# Antibody Fv variants against a DUF4325 domain-containing protein

The target is a DUF4325 domain-containing protein from Neisseriales.

Target sequence, possibly a single domain: MVTISVASKVKEAYTYENGRTVFNAINNEFEKGNDVELSFDGFTVIPSSFANGCFVVLLEKYGFDRIKQNLKIIHSTKQINQMIKSRLEFENVRINQM

Starting Fv, numbered sequentially along each chain: VH: QVQLQESGPGLVAPSQSLSITCTVSGFSLTLYSVNWVRQPPGKGLEWLGMIFLDGDSSYNSALKSRLSISKDNSKSQVFLKMNSLHTDDTARYYCARNLDRALDYWGQGTTLTVSS VL: DIVLTQSPASLSASVGETVTITCRASGNINGKLAWYQQKQGKSPQLLVYYASKLADGVPSRFSGSGSGTQYSLKINSLQPEDFGSYYCQHGRKGTITFGGGTKLEIK

Predicted starting complex, target first:
């Protein structure tokens, strides 16, 4: 289990590109065989653009079950958790209909 | 669809350097890392190293001092360089896509012969 | 460092038989094992990942099993196209390790 701080990887958690920067960090640990704790300490909200660049890309590559088992969100807020959950659940339904 | 293809010099002399290019299509090097694997004639598979999405690399510890892996995302190319070649480096060299620590797609391989 | 030991090193069998190839890890790998088939003169092809999940397009006569340090690849009702070499593989800490291989030959 490796802890990644979002604040250590990006100054802001707004853009799709900010999301991809955090995605790259998570992905590198997954490829090393580590589970990830992702800390949102220092942030209270994220927009869908960040969630798309980080979590939707992870879902498309690894699938929903892999993310549920191997990625934990810590030091988060209700808004952040809900944004992540809603984006992943919506995209998971779309992917499974393909 | 997903394809990887290796291209290399075929024949090189001892003590020279090897440069092999893996050209990929059907996927992005910004989303998948790539591994290098070799197979000496009649022998098993030997992992050489991999390049991560951010351009960092990991190497087989026995070969690390002689290996360098790099990539160009815009050209969809991954590069293997190996210095100080020996005849023992004669092998078929493969690149392979990494998915969740398995190698789901492989190139056809390119043969390197190290001979005087 | 994880070492993978495959057995047997070679195996002869007839079409229609069921064969089992084993892979033993030097430490617990928690089911994080892949199997590959390599036909003569061809590239390896992924058969199984996460010990038991079949890769796309792999016939259902192939199955993987195991946990901890002990893993198996089973081929039911062996077909002529199934002989070749088989390798197990594990990846951890940014490195990849292959087993020594098992050569499956037709009787």
């Amino acid at each position: 289990m490796v802890t990644i701080s979002v604040a250590s990887k990006v100054k802001e958690a707004y853009t799709y590109e900010n999301g991809r920067t955090v995605f790259n960090a998570i992905n590198n640990e997954f490829e090393k065989g580590n589970d990830v704790e992702l800390s949102f300490d220092g942030f209270t909200v994220i927009p869908s653009s960040f969630a798309n660049g980080c979590f939707v890309v992870l879902l498309e590559k690894y699938g929903f079950d892999r993310i549920k088992q191997n990625l934990k969100i810590i030091h988060s807020t209700k808004q952040i958790n809900q944004m992540i959950k809603s984006r992943l659940e919506f995209e998971n339904v779309r992917i499974n209909q393909m | 669809q997903v394809q990887l293809q290796e291209s290399g010099p075929g024949l090189v002399a001892p003590s020279q350097s090897l440069s092999i290019t893996c050209t990929v299509s059907g996927f992005s090097l910004t989303l998948y890392s790539v591994n290098w694997v070799r197979q000496p004639p009649g022998k098993g598979l030997e992992w050489l190293g991999m390049i991560f999405l951010d351009g960092d690399s990991s190497y087989n510890s026995a070969l690390k001092s002689r290996l360098s892996i790099s990539k160009d995302n815009s050209k969809s190319q991954v590069f293997l360089k190996m210095n100080s070649l020996h005849t023992d480096d004669t092998a078929r060299y493969y690149c392979a896509r990494n998915l969740d620590r398995a190698l789901d797609y492989w190139g056809q391989g390119t043969t390197l012969t190290v001979s005087s | 460092d994880i070492v993978l030991t495959q057995s047997p090193a070679s195996l002869s069998a007839s079409v229609g038989e069921t064969v089992t190839i084993t892979c033993r890890a030097s430490g617990n790998i928690n089911g994080k094992l892949a199997w590959y088939q390599q036909k003569q003169g061809k590239s390896p092809q992924l058969l199984v990942y996460y010990a038991s999940k079949l890769a796309d397009g792999v016939p259902s006569r192939f199955s993987g099993s195991g946990s901890g340090t002990q893993y198996s690849l089973k081929i039911n009702s062996l077909q002529p196209e199934d002989f070749g070499s088989y390798y197990c593989q594990h990846g951890r800490k940014g490195t990849i390790t292959f087993g020594g291989g098992t050569k499956l030959e037709i009787k």

All structures and binding effects here are computed, and none comes from an experiment.

## Glutamate in place of VH Tyr32, phenylalanine in place of VH Leu99, asparagine in place of VL Lys93

With these three mutations, the Fv is predicted to bind more tightly, and the variant becomes the best design so far. In CDR-H1, Glu32 forms a salt bridge with target Lys61, where tyrosine only packed. In CDR-H3, Phe99 loses leucine's contact with that lysine. CDR-L3 Asn93 keeps the backbone hydrogen bond to target Lys32, while VH Thr30 loses a bond to target Arg20. The salt bridge may help, but no mutation can be credited individually.

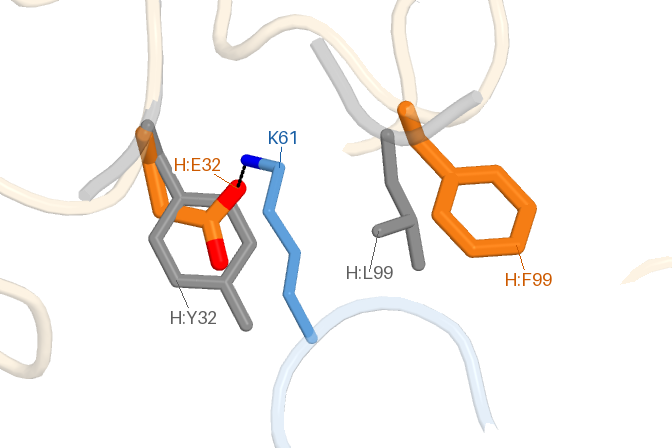
VH Tyr32 to glutamate and Leu99 to phenylalanine near target Lys61, with old side chains gray, new ones orange and target residues blue. Each close-up shows one of several predicted models, with close polar atoms joined by dashes; the text follows the consensus of the predictions, so the two can differ.

## Aspartate in place of VH Leu53

Aspartate at this CDR-H2 position makes predicted affinity decrease sharply, leaving no reliable model of the complex. Leucine lies against Phe23 and Asn27 on a target helix. A negative charge is probably costly to bury there, especially with target Glu31 nearby. Leucine stays.

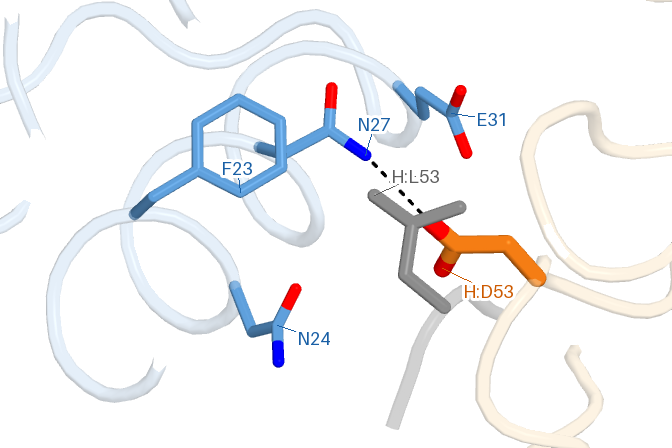
Aspartate in place of VH Leu53, with target Phe23, Asn24, Asn27 and Glu31.

## Tyrosine in place of VH Glu32, leucine in place of VL Gly91

Computed binding goes up with this pair, and both are carried forward. The restored tyrosine trades the salt bridge for packing on target Lys61. In CDR-L3, Leu91 reaches target Lys32 and Gly33, where glycine made no lasting contact.

The pose also shifts: VH Ser33 and Leu53 gain contacts with target Glu31, while VH contacts with target Arg20, Phe23 and Asn28 are lost. Filling space beside the end of the target helix plausibly helps, although the mutations' effects cannot be separated.

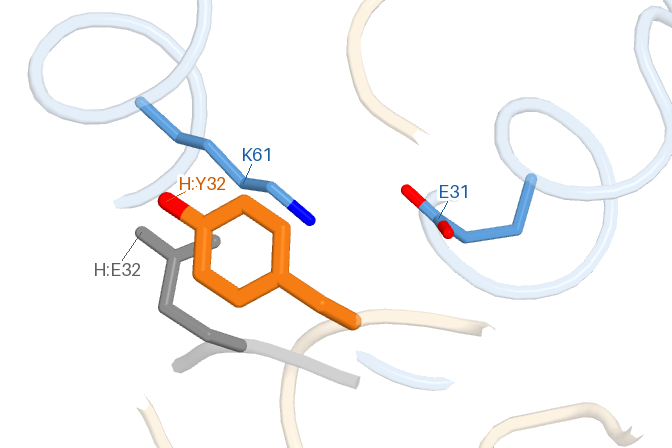
Tyrosine in place of VH Glu32, with target Glu31 and Lys61.

## Aspartate in place of VH Arg101

This CDR-H3 charge reversal is predicted to bind much more weakly and is dropped. Arginine spans a target loop, packing on Gly33, hydrogen bonding to the Asn34 backbone and pairing with Asp35, and it also bonds to target Asn70. Aspartate replaces all of this with a salt bridge to target Arg66. It is probably too short, and unsuitably charged, to serve the loop.

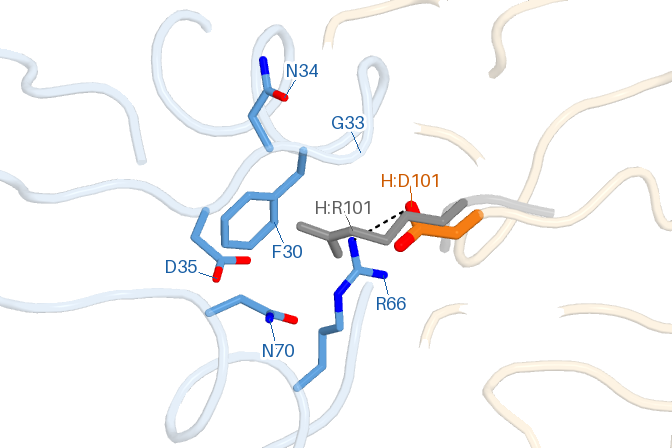
Aspartate in place of VH Arg101, with target Gly33, Asn34, Asp35, Arg66 and Asn70.

## Leucine in place of VH Phe52, glycine in place of VH Asn98, valine in place of VL Gly94

The triple variant is far inferior by the score and is discarded, with no dependable binding pose. VH Phe52 had rested on target Glu31 and Lys32, VH Asn98 had hydrogen bonded to Glu31, and VL Gly94 had bonded backbone to backbone with Lys32. All three mutations disturb the grip on one helix end, so any could be responsible.

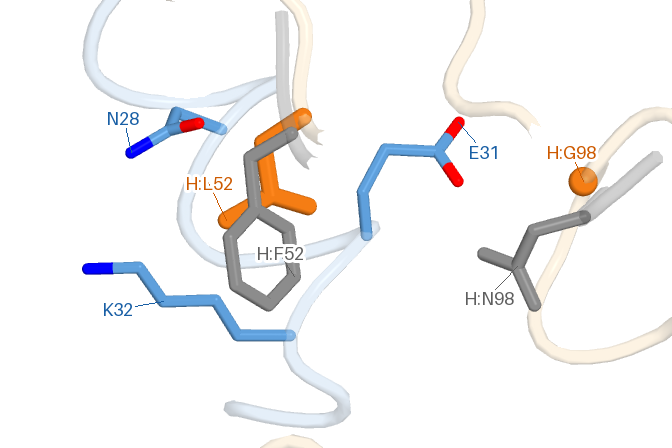
Leucine in place of VH Phe52 and glycine in place of VH Asn98, with target Asn28, Glu31 and Lys32.

## Serine in place of VL Tyr50

With serine at this CDR-L2 position, computed binding goes down, so tyrosine is retained. Tyrosine packs on target Arg66 and hydrogen bonds to target Asn70, while serine holds neither. VH Arg101 also loses its salt bridge to target Asp35 and ends up against the like-charged Arg66. The ring may help organize this corner of the interface.

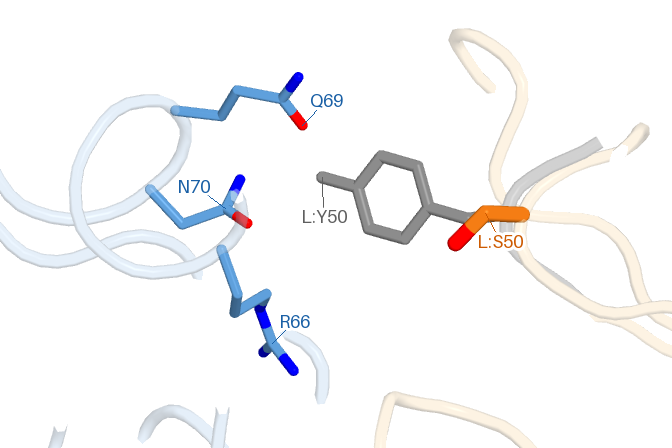
Serine in place of VL Tyr50, with target Arg66, Gln69 and Asn70.

## Aspartate in place of VH Tyr32

Aspartate here leaves predicted affinity about the same, and the best design so far keeps tyrosine. The new side chain forms a salt bridge with target Lys61 but sits close to the negative target Glu31. Attraction and repulsion may roughly offset each other, leaving no advantage over simple packing on the lysine.

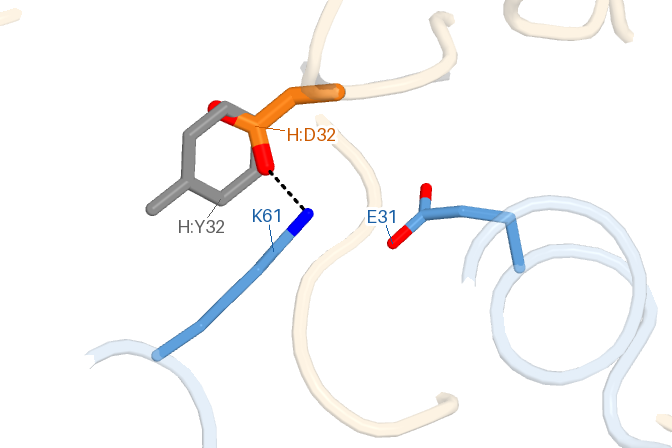
Aspartate in place of VH Tyr32, with target Glu31 and Lys61.

## Glutamate in place of VH Ser33, isoleucine in place of VH Leu53

Together these mutations make computed binding go down steeply, and neither is kept. The Fv cannot be placed on the target with confidence. Ser33 had hydrogen bonded to target Glu31 through both backbone and side chain, and Leu53 had packed on target Asn27 and Glu31. Setting one glutamate against another is a likely problem, though isoleucine's branching could contribute.

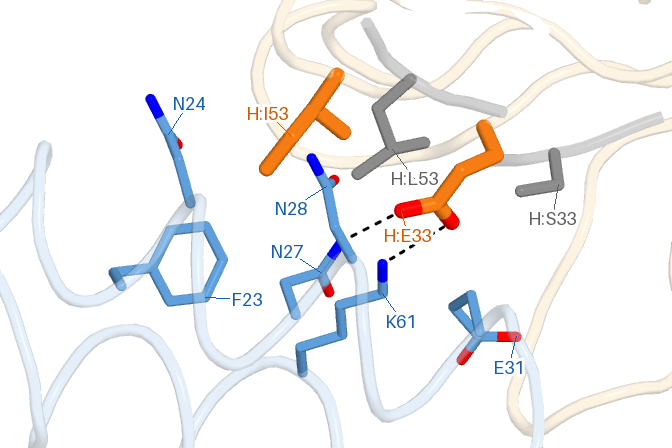
Glutamate in place of VH Ser33 and isoleucine in place of VH Leu53, with target Asn27, Asn28 and Glu31.

## Histidine in place of VH Phe52

The histidine variant is predicted to bind much more tightly and becomes the best design so far. Phenylalanine packed on target Glu31 and Lys32, whereas histidine packs only on Lys32. VH Ser33 also stops packing on Glu31. These contacts do not explain the gain, though a smaller, polar ring may suit the charged surroundings.

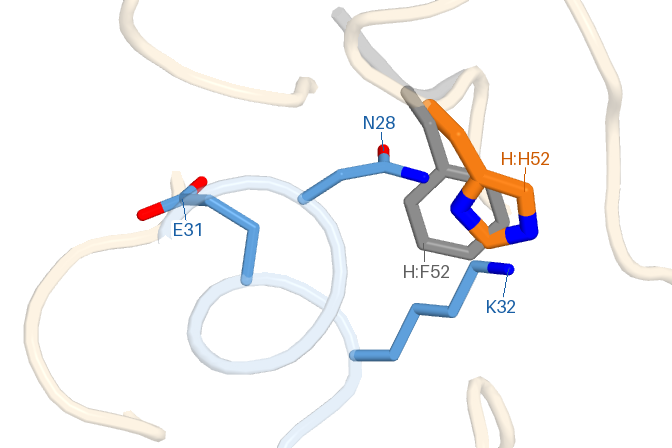
Histidine in place of VH Phe52, with target Asn28, Glu31 and Lys32.

## Threonine in place of VH Ser33, arginine in place of VH Asp100, aspartate in place of VL Gly94

Predicted affinity decreases greatly with this combination, which yields no trustworthy pose and is set aside. Arg100 puts a positive charge where aspartate paired with target Arg66. Threonine adds bulk where serine bonded to target Glu31, and aspartate may constrain the VL backbone that bonded to target Lys32. The loss cannot be assigned to any one of them.

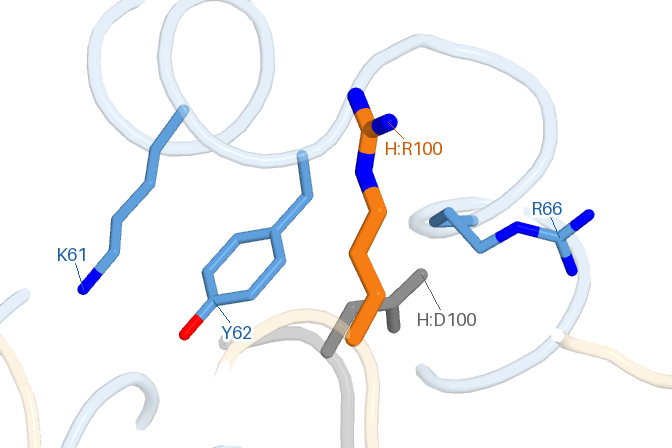
Arginine in place of VH Asp100, with target Lys61, Tyr62 and Arg66.

## Asparagine in place of VH Asp100

Computed binding is essentially unchanged with asparagine, so aspartate stays. The salt bridge to target Arg66 disappears, and Asn100 only grazes target Tyr62 and Arg66. VH Ser33 and Arg101 gain hydrogen bonds to the target backbone, while Arg101 loses its bond to target Asn70. Either the salt bridge adds little or these adjustments compensate.

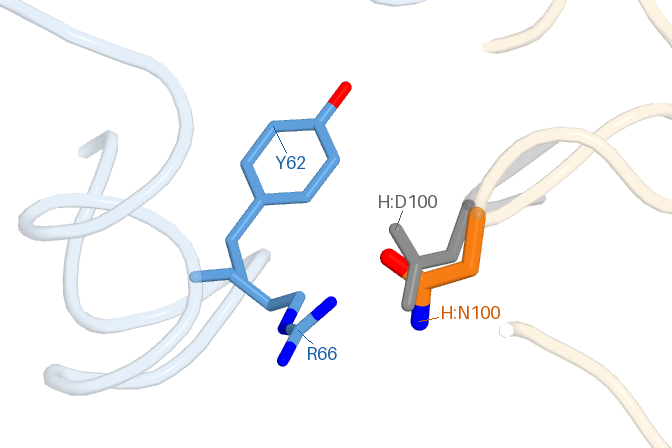
Asparagine in place of VH Asp100, with target Tyr62 and Arg66.

## Arginine in place of VH Phe99

The Arg99 variant is inferior by the score and is not kept. In the best design so far, Phe99 now packs on target Lys61 and Tyr62. Arginine exchanges this for a hydrogen bond to the Lys61 backbone. That probably fails to repay the lost packing, and it brings positive charge near a lysine.

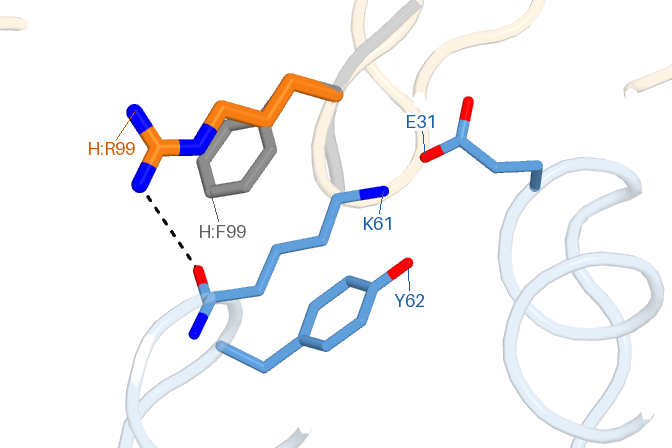
Arginine in place of VH Phe99, with target Glu31, Lys61 and Tyr62.

## Glutamine in place of VH His52, tyrosine in place of VH Arg101, lysine in place of VL Tyr50

This variant is predicted to bind far more weakly, and all three mutations are dropped. Gln52 leaves target Lys32 to hydrogen bond with target Asn28 and Glu31. Tyr101 contacts target Gly33 and Arg66 but lacks arginine's bonds to Asn34, Asp35 and Asn70. VL Lys50 replaces ring packing on target Arg66 with a like charge. The less favorable charge pairing may matter, but the causes are entangled.

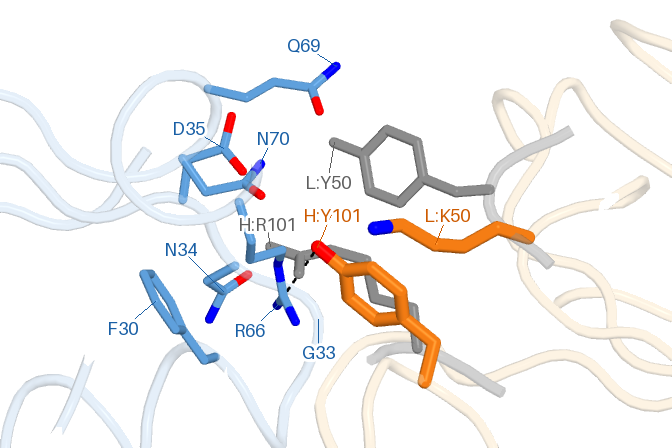
Tyrosine in place of VH Arg101 and lysine in place of VL Tyr50, with target Gly33, Asn34, Asp35, Arg66 and Asn70.

## Asparagine in place of VH Ser33, lysine in place of VH Arg101

The pair is about level by the score and is not adopted. Asn33 still hydrogen bonds to target Glu31 and also packs on it. Lys101 retains contact with target Gly33 and Asn70 but not Asn34 or Asp35, and VH Asp54 loses a bond to target Asn28. A long, positive side chain may suffice at 101, unless Asn33 is masking a loss.

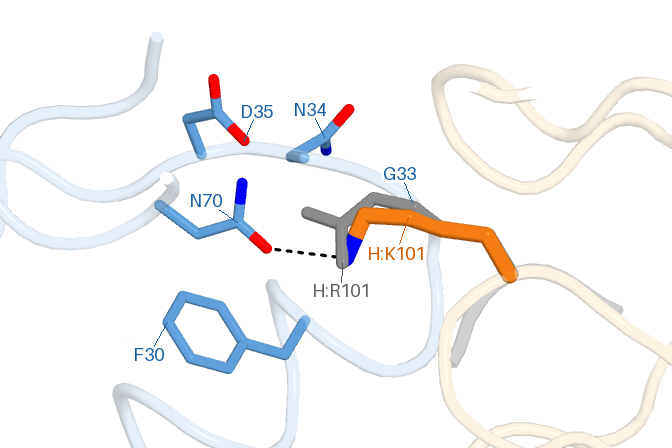
Lysine in place of VH Arg101, with target Gly33, Asn34, Asp35 and Asn70.

## Alanine in place of VL Tyr50

Predicted affinity decreases with alanine, and tyrosine again stays. Like serine, alanine makes no persistent target contact. VH Arg101 again comes close to target Arg66, this time losing its bond to target Asn70. Both small residues suggest that Arg66 needs a larger surface to rest on.

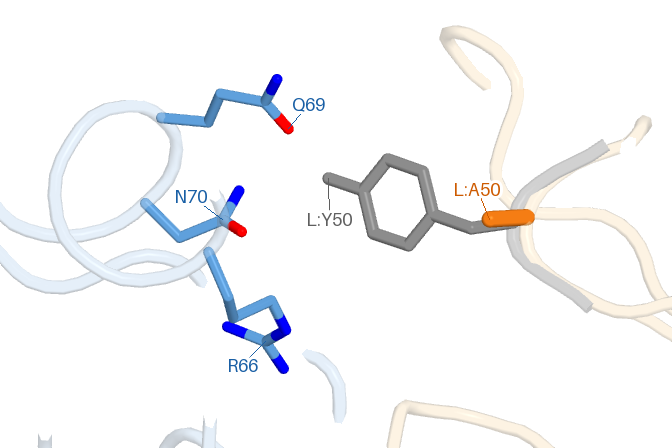
Alanine in place of VL Tyr50, with target Arg66, Gln69 and Asn70.

## Threonine in place of VH Leu53

Threonine makes computed binding go up and joins the best design so far. It gives up leucine's packing on target Asn27 and Asn28, keeps the Glu31 contact and the backbone bond to Asn28, and adds a side-chain hydrogen bond to Asn28. VH Ser33, Met50 and Asp54 gain contacts along the same helix, though VH Arg101 loses target Asn70. Unlike aspartate, threonine offers polarity without charge, which probably suits a site beside Glu31.

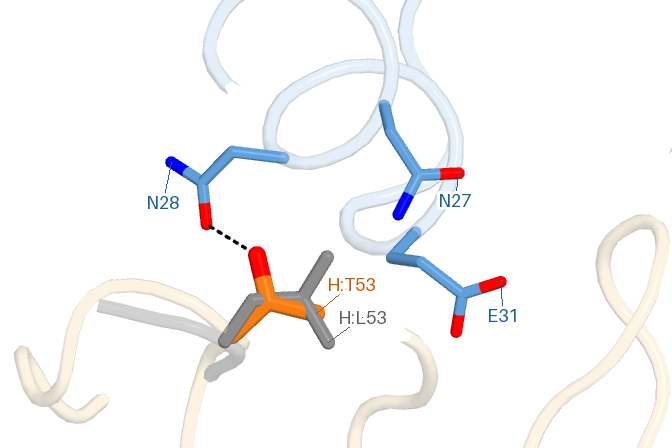
Threonine in place of VH Leu53, with target Asn27, Asn28 and Glu31.

## Phenylalanine in place of VL Tyr50

Phenylalanine is predicted to bind about as tightly as tyrosine, which is retained. The ring still packs on target Arg66, but the hydrogen bond to target Asn70 is gone. Taken with serine and alanine, this suggests that the ring matters more than the hydroxyl.

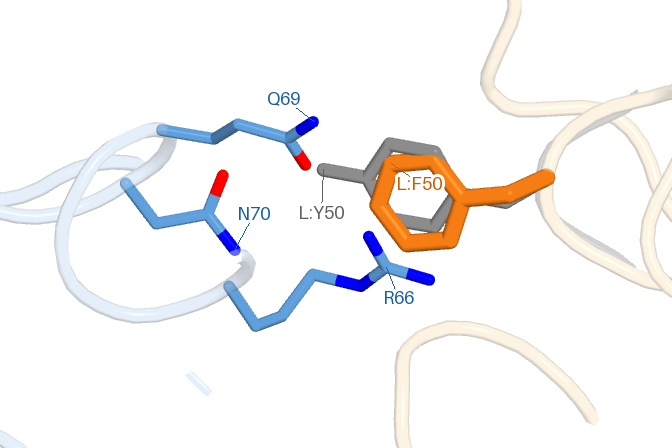
Phenylalanine in place of VL Tyr50, with target Arg66, Gln69 and Asn70.

## Glycine in place of VL Asn93

With glycine, predicted affinity holds roughly steady, and asparagine stays. The side-chain hydrogen bond to target Asn34 is lost, but the backbone bonds to target Lys32 and Asn34 survive. This position appears to work mainly through its backbone.

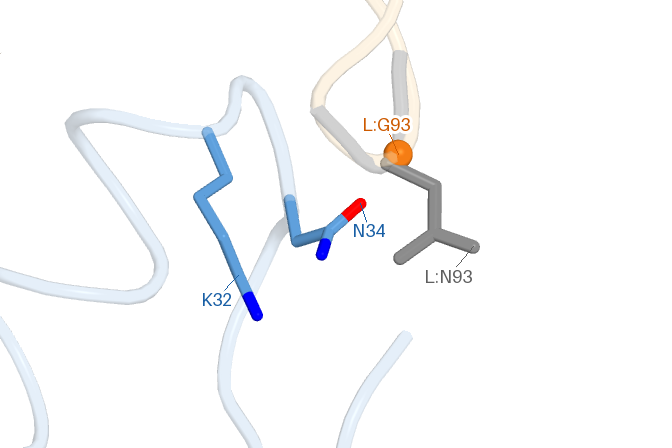
Glycine in place of VL Asn93, with target Lys32 and Asn34.

## The final design and what the target favors

The best design overall carries VH His52, Thr53 and Phe99 with VL Leu91 and Asn93. It is predicted to bind much more tightly than the starting Fv, with a confidently modelled interface.

Final sequences: VH: QVQLQESGPGLVAPSQSLSITCTVSGFSLTLYSVNWVRQPPGKGLEWLGMIHTDGDSSYNSALKSRLSISKDNSKSQVFLKMNSLHTDDTARYYCARNFDRALDYWGQGTTLTVSS VL: DIVLTQSPASLSASVGETVTITCRASGNINGKLAWYQQKQGKSPQLLVYYASKLADGVPSRFSGSGSGTQYSLKINSLQPEDFGSYYCQHLRNGTITFGGGTKLEIK

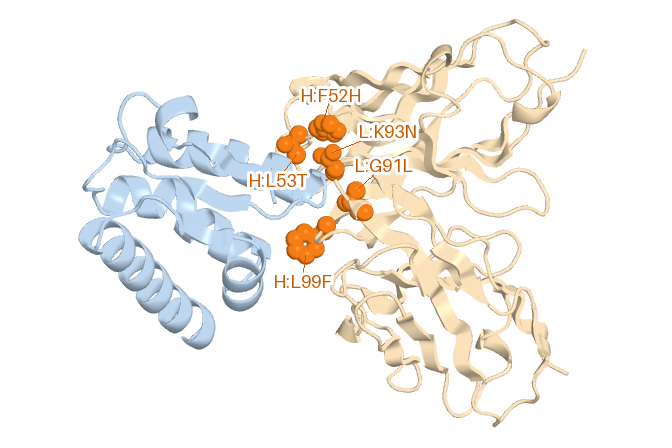
The final complex, with the target pale blue, the binder pale orange and side chains that differ from the start as orange spheres.

The predictions favor a close, largely polar fit around the target helix bearing Asn28, Glu31 and Lys32. VH Ser33 and Asn98 supply neutral hydrogen-bonding groups, histidine is preferred to phenylalanine at VH 52, and threonine to leucine at VH 53. From the other side, VL Leu91 packs on target Lys32 and Gly33, while VL 93 and 94 contribute backbone bonds.

Aromatic rings suit VH 99, against target Lys61 and Tyr62, and VL 50, against target Arg66. The target's Gly33 to Asp35 loop appears to favor a long, positive side chain at VH 101. There is more latitude at VH 32, VH 100 and VL 93.

The predictions argue against aspartate at VH 53 or 101, arginine at VH 99 and small residues at VL 50. Glutamate at VH 33, arginine at VH 100, lysine at VL 50 and replacements for VH Asn98 or VL Gly94 also warrant caution, although they appear only in combinations.